Editing a nanobody against a four helix bundle protein

The surface this nanobody covers is made of helix faces and neighbouring loops, where a hydrophobic patch lies among polar and charged side chains. It belongs to a four helix bundle protein from the Bacteroidota/Chlorobiota group. All structures and binding effects here are model predictions, so experiments might show something different.

Target sequence: MKKNDLLERTFKFGVDCIKFLRNLPNYPEYKVIRFQICKSATSLEANYEESQAGSSLKDFRNKIRISLRETRETNYWLRIIKSLSDFESSELDTLLQESFELKNIFGSILNNTKDKDNNIN

Starting nanobody: EVQLVESGGGLVQAGGSLRLSCAASGFTFSGSIMDWYRQAPGKQRVVVASILPGGNTSYSNSVKGRFTISRDNAKNTVYLQMNSLKPEDTAVYYCAALAIGSRAPAQQYWGQGTQVTVSS

The predicted pose of the binder on its target:
């Protein structure tokens, strides 16, 4: 199928976040949240994609750190939505779980490349 | 099941060359970071070369300019071309993979190693 299914997964996550945001009420606080998630959810994928074209292990790790930071931010805003909501949303719970899983994946890449970064260039 | 099988090790005189190969299976090879490590007798295992999914390479200072890592994603194989070999390159060489996929946190895998002996 695809050579790197994490690229597809991160892209799908960004799109799914945007589709979910379209269904939120038009209260003023949701305008801010929509903007922030649109930015962070697409940035995490873009930085992971850029890491695939990086020039060194150090540059690769830097792009993964950015993807991780943006993933944590996306998770944060999704948790804000959940706290504001008076009803359950399986779509939101799916996105929360996905952001948690992506966070763990990016974190594991950094953990497993830390020693190499000290010894090669 | 993940497998990494090294080959191409052996005995060679100083100044000579060897080419190591590592056949990989059981994971998405093209998205993974592939490495060569070596362990000299009584020493810690250390990375000597790494190749990223996009093809970019990195080397330890001790082998830079002499060793070349490459990958063939169609054959799920990573190579180490070792030129201008020195006695201090004598070690067991290990193929390693950091399997990066969408199903679980990234996972490190190791081959069984192949002996390289460089005589003076």
């Amino acid at each position: 199928m695809k050579k790197n299914d994490l690229l597809e997964r991160t892209f799908k996550f960004g799109v799914d976040c945007i589709k979910f945001l379209r269904n939120l009420p038009n209260y003023p606080e949701y305008k801010v949240i929509r903007f922030q998630i649109c930015k962070s959810a697409t940035s995490l994928e873009a930085n992971y994609e850029e890491s695939q074209a990086g020039s060194s292990l150090k540059d690769f790790r830097n792009k993964i750190r950015i993807s991780l930071r943006e993933t944590r931010e996306t998770n944060y805003w999704l948790r804000i939505i959940k706290s504001l909501s008076d009803f359950e949303s399986s779509e939101l719970d799916t996105l929360l779980q996905e952001s948690f899983e992506l966070k763990n994946i990016f974190g594991s890449i950094l953990n497993n490349t830390k020693d190499k970064d000290n010894n090669i260039n | 099941e993940v497998q990494l099988v090294e080959s191409g090790g052996g005995l060679v005189q100083a100044g000579g060359s060897l080419r190591l190969s590592c056949a990989a299976s059981g994971f998405t090879f093209s998205g993974s970071i592939m490495d060569w490590y070596r362990q000299a007798p009584g020493k810690q295992r250390v990375v000597v070369a790494s190749i990223l999914p996009g093809g970019n390479t990195s080397y330890s200072n001790s082998v830079k300019g002499r060793f070349t890592i490459s990958r063939d994603n169609a054959k799920n194989t990573v190579y180490l071309q070792m030129n201008s070999l020195k006695p201090e390159d004598t070690a067991v060489y290990y193929c390693a993979a950091l399997a990066i996929g969408s199903r679980a946190p990234a996972q490190q895998y190791w081959g069984q190693g192949t002996q390289v002996t460089v005589s003076s």

Residues are numbered sequentially along each chain, without an antibody numbering scheme. At the start, binder I33 and L52 rest against target F60, binder I100 and A106 meet target I109, and binder D35 forms a salt bridge with target K116. All three binding loops, CDR1 to CDR3, take part. Each step edits the binder and is compared with the best design so far.

Problem 1. What follows from Q to K at position 107, in CDR3?

Solution. The rank is about the same, and the edit is not kept. Neither glutamine nor lysine makes a lasting contact with the target, so the added positive charge appears to have no partner.

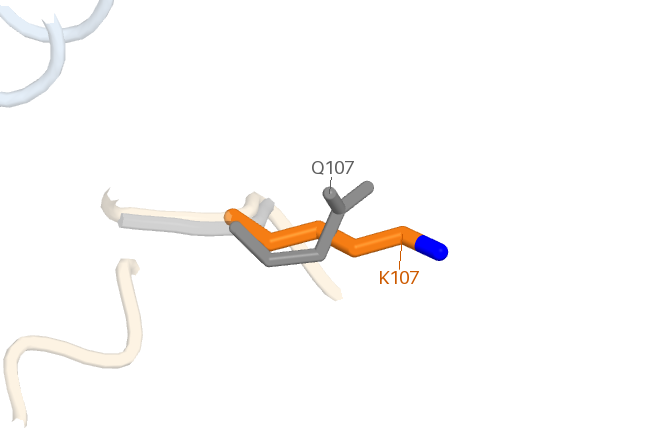
Q to K at position 107, with the old side chain gray and the new one orange; target residues, blue in close-ups, are too distant to appear here. The close-ups each come from a single predicted structure, whose polar contacts are dashed; the text follows the consensus of the predictions, so the two can differ.

Problem 2. How does the design fare with S to D at position 30, in CDR1?

Solution. Predicted affinity is essentially unchanged, so serine stays. Serine only grazes target K3, while aspartate lies against target K2 and K3. An acid beside lysines looks attractive, but no salt bridge appears, perhaps because these charges near the chain end are well served by water.

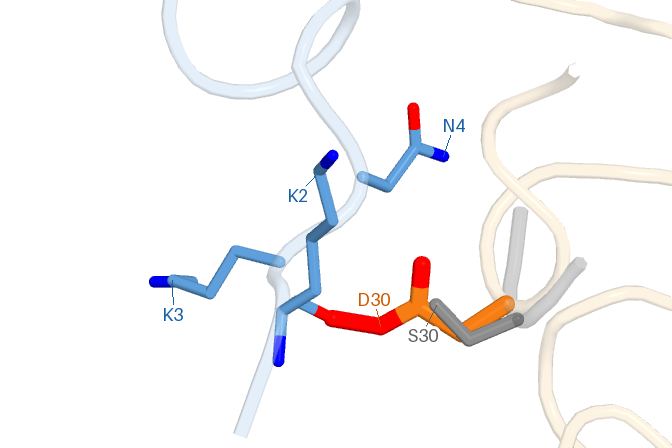
S to D at position 30, with target K2, K3 and N4.

Problem 3. This step pairs P to I at position 53, in CDR2, with I to L at position 100, in CDR3. What is the effect?

Solution. The pair ranks lower and is dropped. Binder I53 leans on target Q52, which proline hardly reaches, and L100 still meets target I109, but binder A106 loses its packing against target S108. Removing proline may loosen CDR2, or leucine's different branching may shift CDR3; this step cannot separate the two.

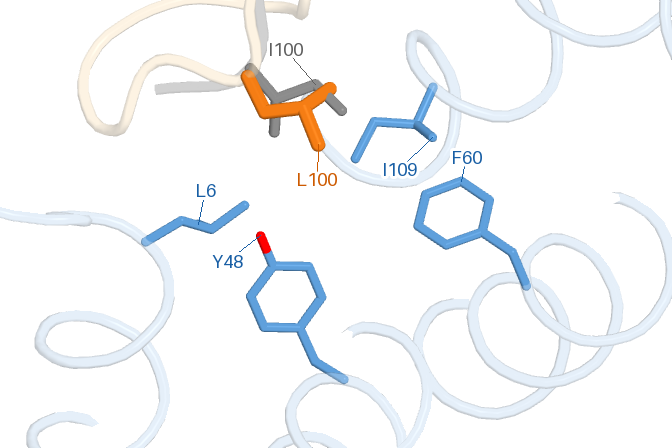
I to L at position 100, with target L6, Y48, F60 and I109.

Problem 4. What comes of I to V at position 33, in CDR1, together with N to L at position 56, in CDR2?

Solution. Predicted affinity decreases, and neither edit is kept. The shorter valine gives up isoleucine's contact with target F60 and only brushes target K116. Leucine lies along target S55 and S56, but its side chain cannot replace asparagine's hydrogen bond to the backbone of target G54. Either loss could explain the result.

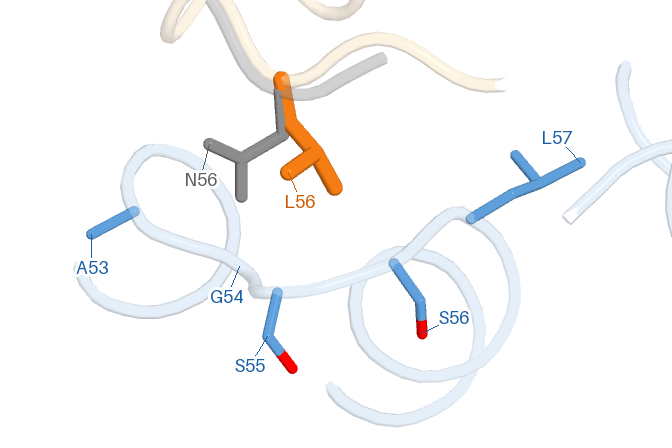
N to L at position 56, with the target stretch from A53 to L57.

Problem 5. Where does the design rank with G to L at position 31, in CDR1, and Q to T at position 108, in CDR3?

Solution. It ranks higher and becomes the best design so far, carrying both edits forward. Leucine settles against target N4, which glycine scarcely touches. Glutamine only skims target N112, whereas threonine hydrogen bonds to it through both backbone and side chain.

CDR3 also resettles. Binder I100 gains contact with target F60 and a backbone hydrogen bond to target Y48, and binder G101 bonds backbone to backbone with target D5. In exchange, binder N56 loses its bond to target G54, and binder S102 loses packing on target D5 and a backbone bond to target R9. Added packing and better placed polar groups plausibly both help, but neither edit can take the credit alone.

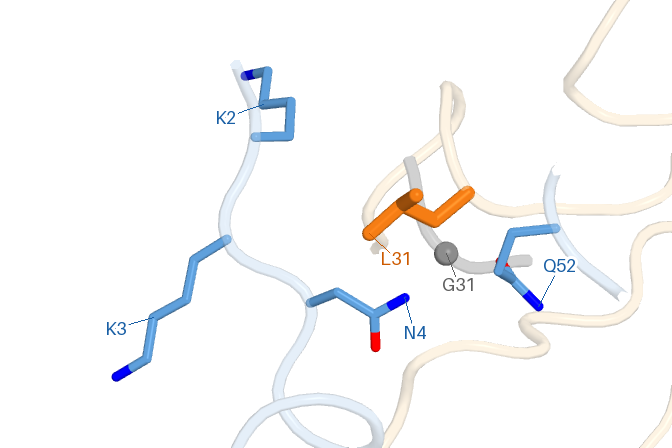
G to L at position 31, with target K2, K3, N4 and Q52.

Problem 6. What does T to D at position 28, in CDR1, do?

Solution. It leaves the rank about level, and threonine is retained. Both side chains rest against target K2. As in step 2, an acid near this lysine forms no salt bridge and brings no predicted benefit.

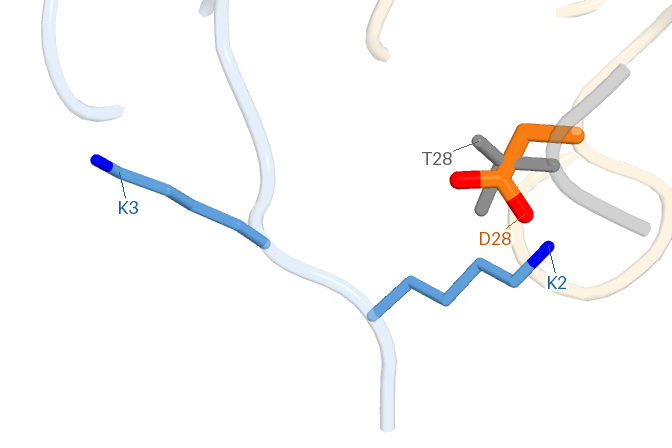
T to D at position 28, with target K2 and K3.

Problem 7. What happens with S to F at position 30, in CDR1, plus Y to A at position 59, in CDR2?

Solution. Predicted affinity decreases sharply, and both edits are discarded. Phenylalanine makes fuller contact with target K2 than serine does, and binder K64 gains a hydrogen bond to target N121. However, the backbone pairing of binder Y59 with target N121 disappears, leaving alanine only grazing the target's tail. Alanine has the same backbone groups, so the tyrosine ring may help position them, though phenylalanine could share the blame.

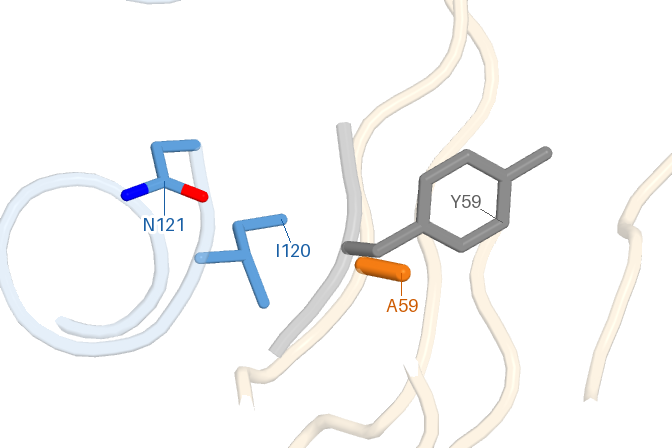
Y to A at position 59, with target I120 and N121.

Problem 8. How does D to A at position 35, in CDR1, compare with the best design so far?

Solution. It ranks far lower, so aspartate stays. Binder D35 lies against target K116 and forms a salt bridge with it, which alanine's uncharged methyl group cannot do. The edited binder cannot be placed reliably on the target, suggesting that this charge pair anchors the complex.

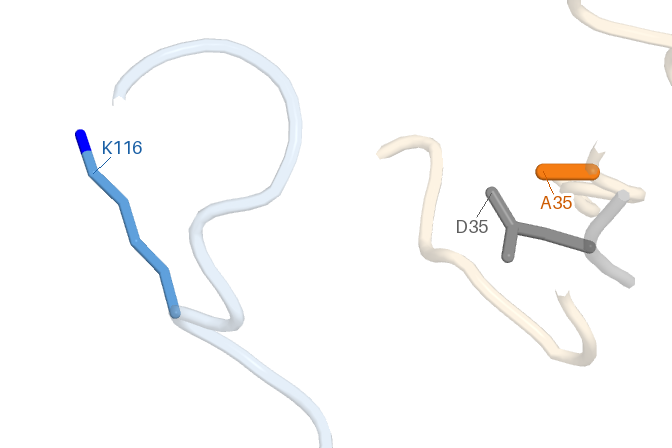
D to A at position 35, with target K116.

Problem 9. What is the result of S to D at position 58, in CDR2?

Solution. Predicted affinity increases, and the edit joins the best design so far. Aspartate keeps serine's contacts with target I120 and N121 and adds a hydrogen bond to the backbone of target L57. Binder K64 gains a bond to target N121, while binder N56 moves its bond from the backbone of target S55 to that of G54. A carboxylate reaches farther than a hydroxyl and readily accepts a bond from a backbone amide, which probably helps secure this target loop.

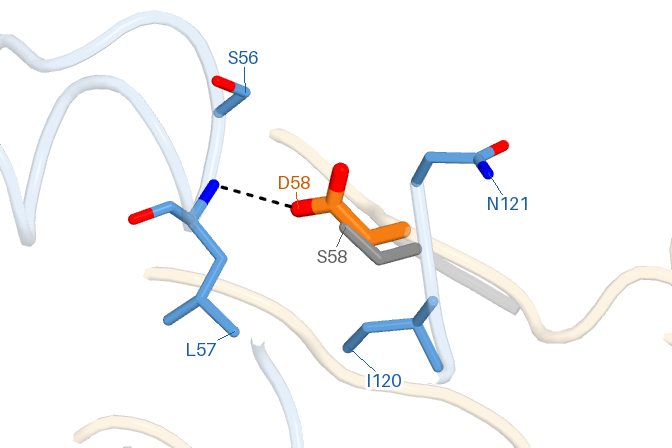
S to D at position 58, with target S56, L57, I120 and N121.

Problem 10. How does the design respond to L to H at position 31, in CDR1?

Solution. It ranks far lower, and leucine remains. Leucine's packing against target N4 gives way to a faint touch of histidine on target D5. Binder I100 loses its links to target Y48 and F60, and binder Y37 its hydrogen bond to target D115. New contacts, including binder L52 on target F60, do not compensate. The flat, polar ring may fit here less well than leucine.

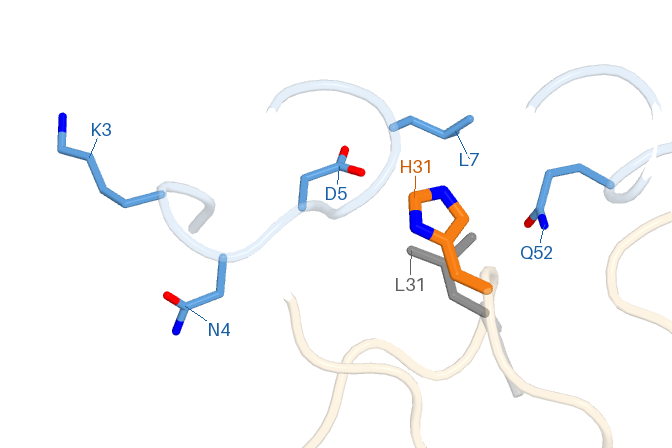
L to H at position 31, with target K3, N4, D5, L7 and Q52.

Problem 11. This step combines D to S at position 58, in CDR2, with G to T at position 101, in CDR3. What follows?

Solution. A large decrease in predicted affinity rules out the pair. Serine undoes step 9, giving up the bond to target L57. Threonine loses glycine's backbone pairing with target D5 and L6 and only brushes target L6 and I105, while binder I100 and R103 lose their backbone bonds to the target. Step 9 suggests that the reversal costs something, and a branched side chain may also distort CDR3.

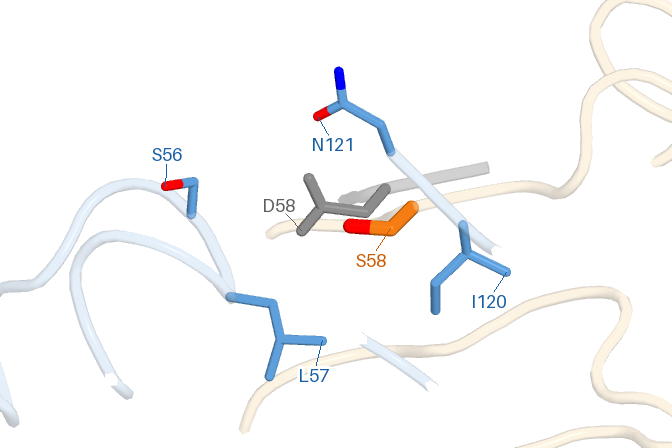
D to S at position 58, with target S56, L57, I120 and N121.

Problem 12. Where does R to Y at position 103, in CDR3, leave the design?

Solution. It ranks much lower, and the edit is dropped. Arginine lies against target D5 while its backbone bonds to target R9; tyrosine merely grazes R9. The backbone bonds from binder I100 to target Y48 and from binder G101 to target D5 also go. A flexible, positive side chain probably suits the acidic D5 better than a rigid ring does.

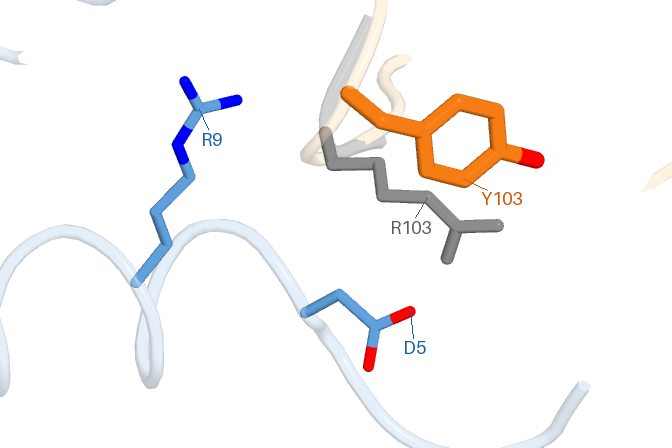
R to Y at position 103, with target D5 and R9.

Problem 13. What is the effect of L to V at position 98, in CDR3?

Solution. Predicted affinity decreases, so leucine is kept. Both residues sit against target N112, and the local contact does not explain the result. Farther away, binder D58 gains packing on target L57, but binder Y37 and Y59 lose hydrogen bonds to target D115 and N121 respectively, and binder V47 leaves target I120. The shorter side chain may alter how the binder seats.

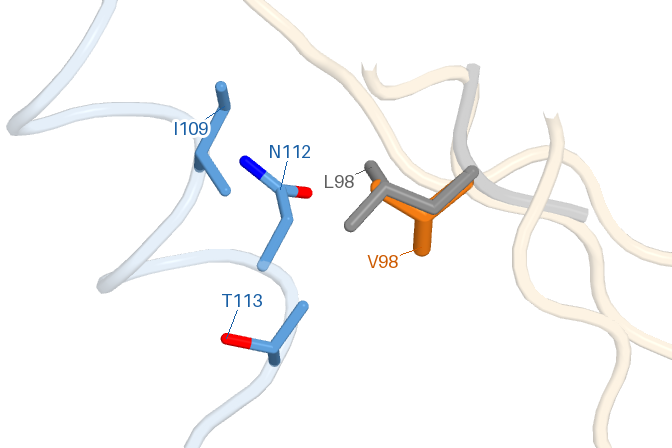
L to V at position 98, with target I109, N112 and T113.

Problem 14. How does G to S at position 101, in CDR3, fare?

Solution. The design ranks lower, and glycine stays. Like threonine in step 11, serine loses the backbone pairing with target D5 and L6 and only skims target L6 and I105. Binder S102 moves against target D5 and L6, but binder I100 loses its bond to target Y48. This turn may need a shape that glycine, lacking a side chain, adopts most easily.

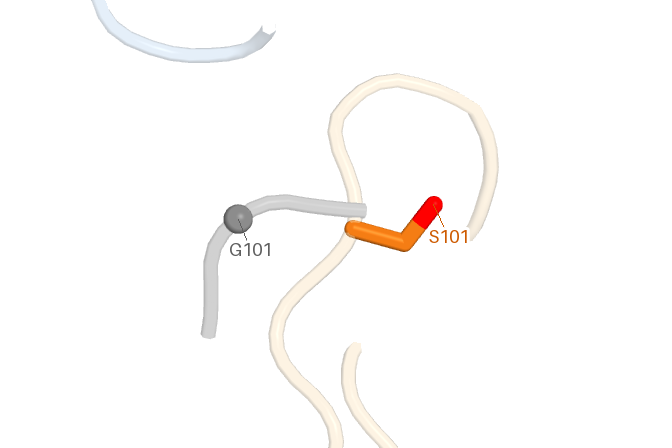
G to S at position 101, with the old binder laid onto the new pose and no target residue near enough to draw.

Problem 15. What happens when L to H at position 31, in CDR1, accompanies R to Y at position 103, in CDR3?

Solution. Predicted affinity decreases greatly, as it does for each edit alone, and neither is kept. Histidine now touches target N4 and hydrogen bonds to it, while tyrosine hardly reaches target D5 and R9. Binder S102 takes over the backbone bond to target R9, but binder Y37, K64 and I100 lose hydrogen bonds. The new bonds apparently cannot offset the wider disturbance.

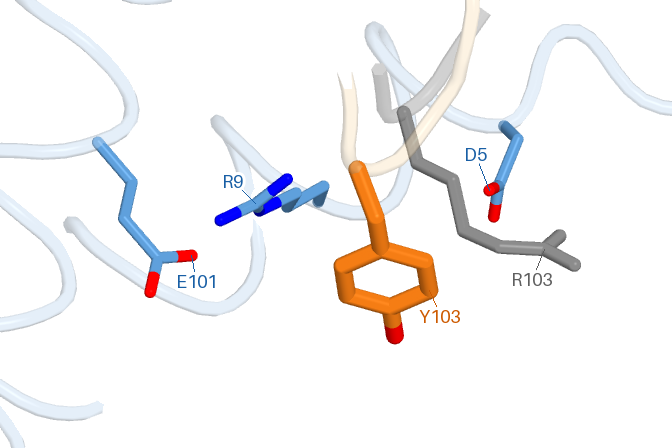
R to Y at position 103, with target D5, R9 and E101.

Problem 16. What comes of L to H at position 31, in CDR1, with A to S at position 104, in CDR3?

Solution. This pair ranks far lower and is set aside. Histidine retains contact with target N4, and serine, like alanine, only brushes target I105. Yet binder I100 loses its links to target Y48 and F60, and binder Y37 its bond to target D115. Step 10 makes histidine the likelier cause; serine's own effect is unknown.

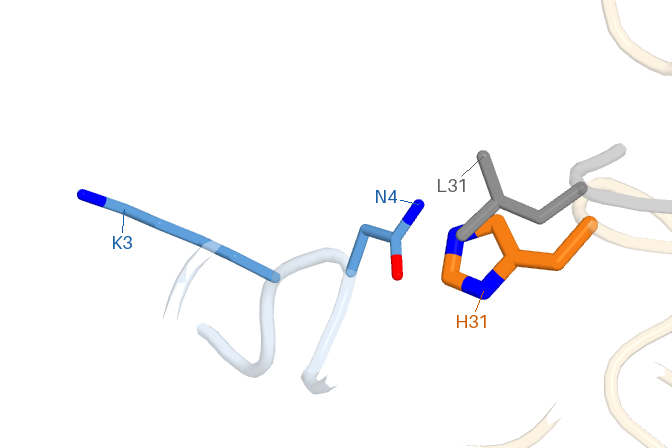
L to H at position 31, with target K3 and N4.

Problem 17. How does the design rank with L to H at position 31, in CDR1, and Q to K at position 107, in CDR3?

Solution. It ranks far lower, and both edits are dropped. Histidine scarcely reaches target N4, lysine grazes target N112 just as glutamine does, and binder Y37 again loses its bond to target D115. Since lysine makes little difference in step 1, histidine is probably responsible.

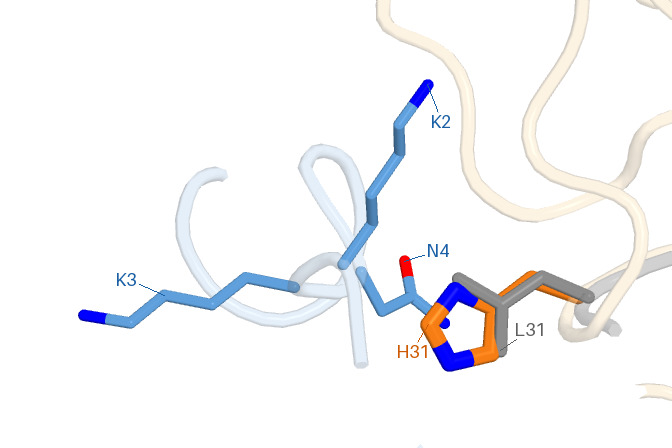
L to H at position 31, with target K2, K3 and N4.

The best design overall comes from step 9 and carries G to L at position 31, S to D at position 58 and Q to T at position 108. It ranks far higher than the start, and its interface is predicted with confidence.

Final nanobody: EVQLVESGGGLVQAGGSLRLSCAASGFTFSLSIMDWYRQAPGKQRVVVASILPGGNTDYSNSVKGRFTISRDNAKNTVYLQMNSLKPEDTAVYYCAALAIGSRAPAQTYWGQGTQVTVSS

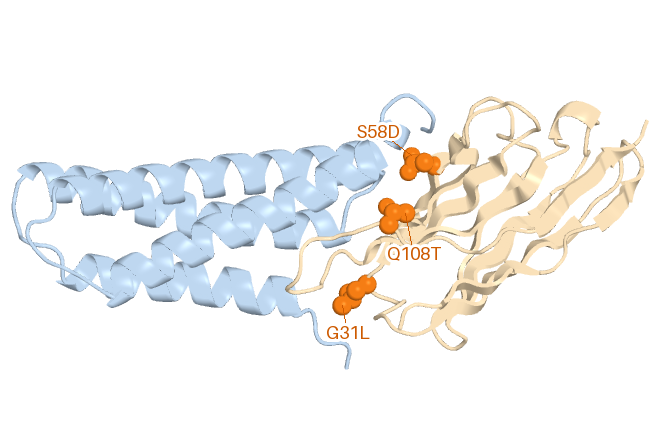
The final complex, with the target pale blue, the binder pale orange and the side chains that differ from the start as orange spheres.

The predictions favor acids with specific partners: binder D35 for target K116, and binder D58 for the backbone of target L57. They favor leucine at binder position 31, against target N4, together with threonine at 108, bonding to target N112. In CDR3 they prefer leucine at 98, glycine at 101 for backbone pairing with target D5 and L6, and arginine at 103 beside target D5. Binder I33 and I100 on target F60, binder N56 at the target's G54 loop and binder Y59 at its tail also look worth keeping, though they are edited only in pairs.

The predictions argue against removing the acid at binder position 35, and against histidine at 31, valine at 98, serine or threonine at 101 and tyrosine at 103. Extra charge at binder positions 28, 30 or 107, where it finds no firm partner, leaves predicted affinity about where it is.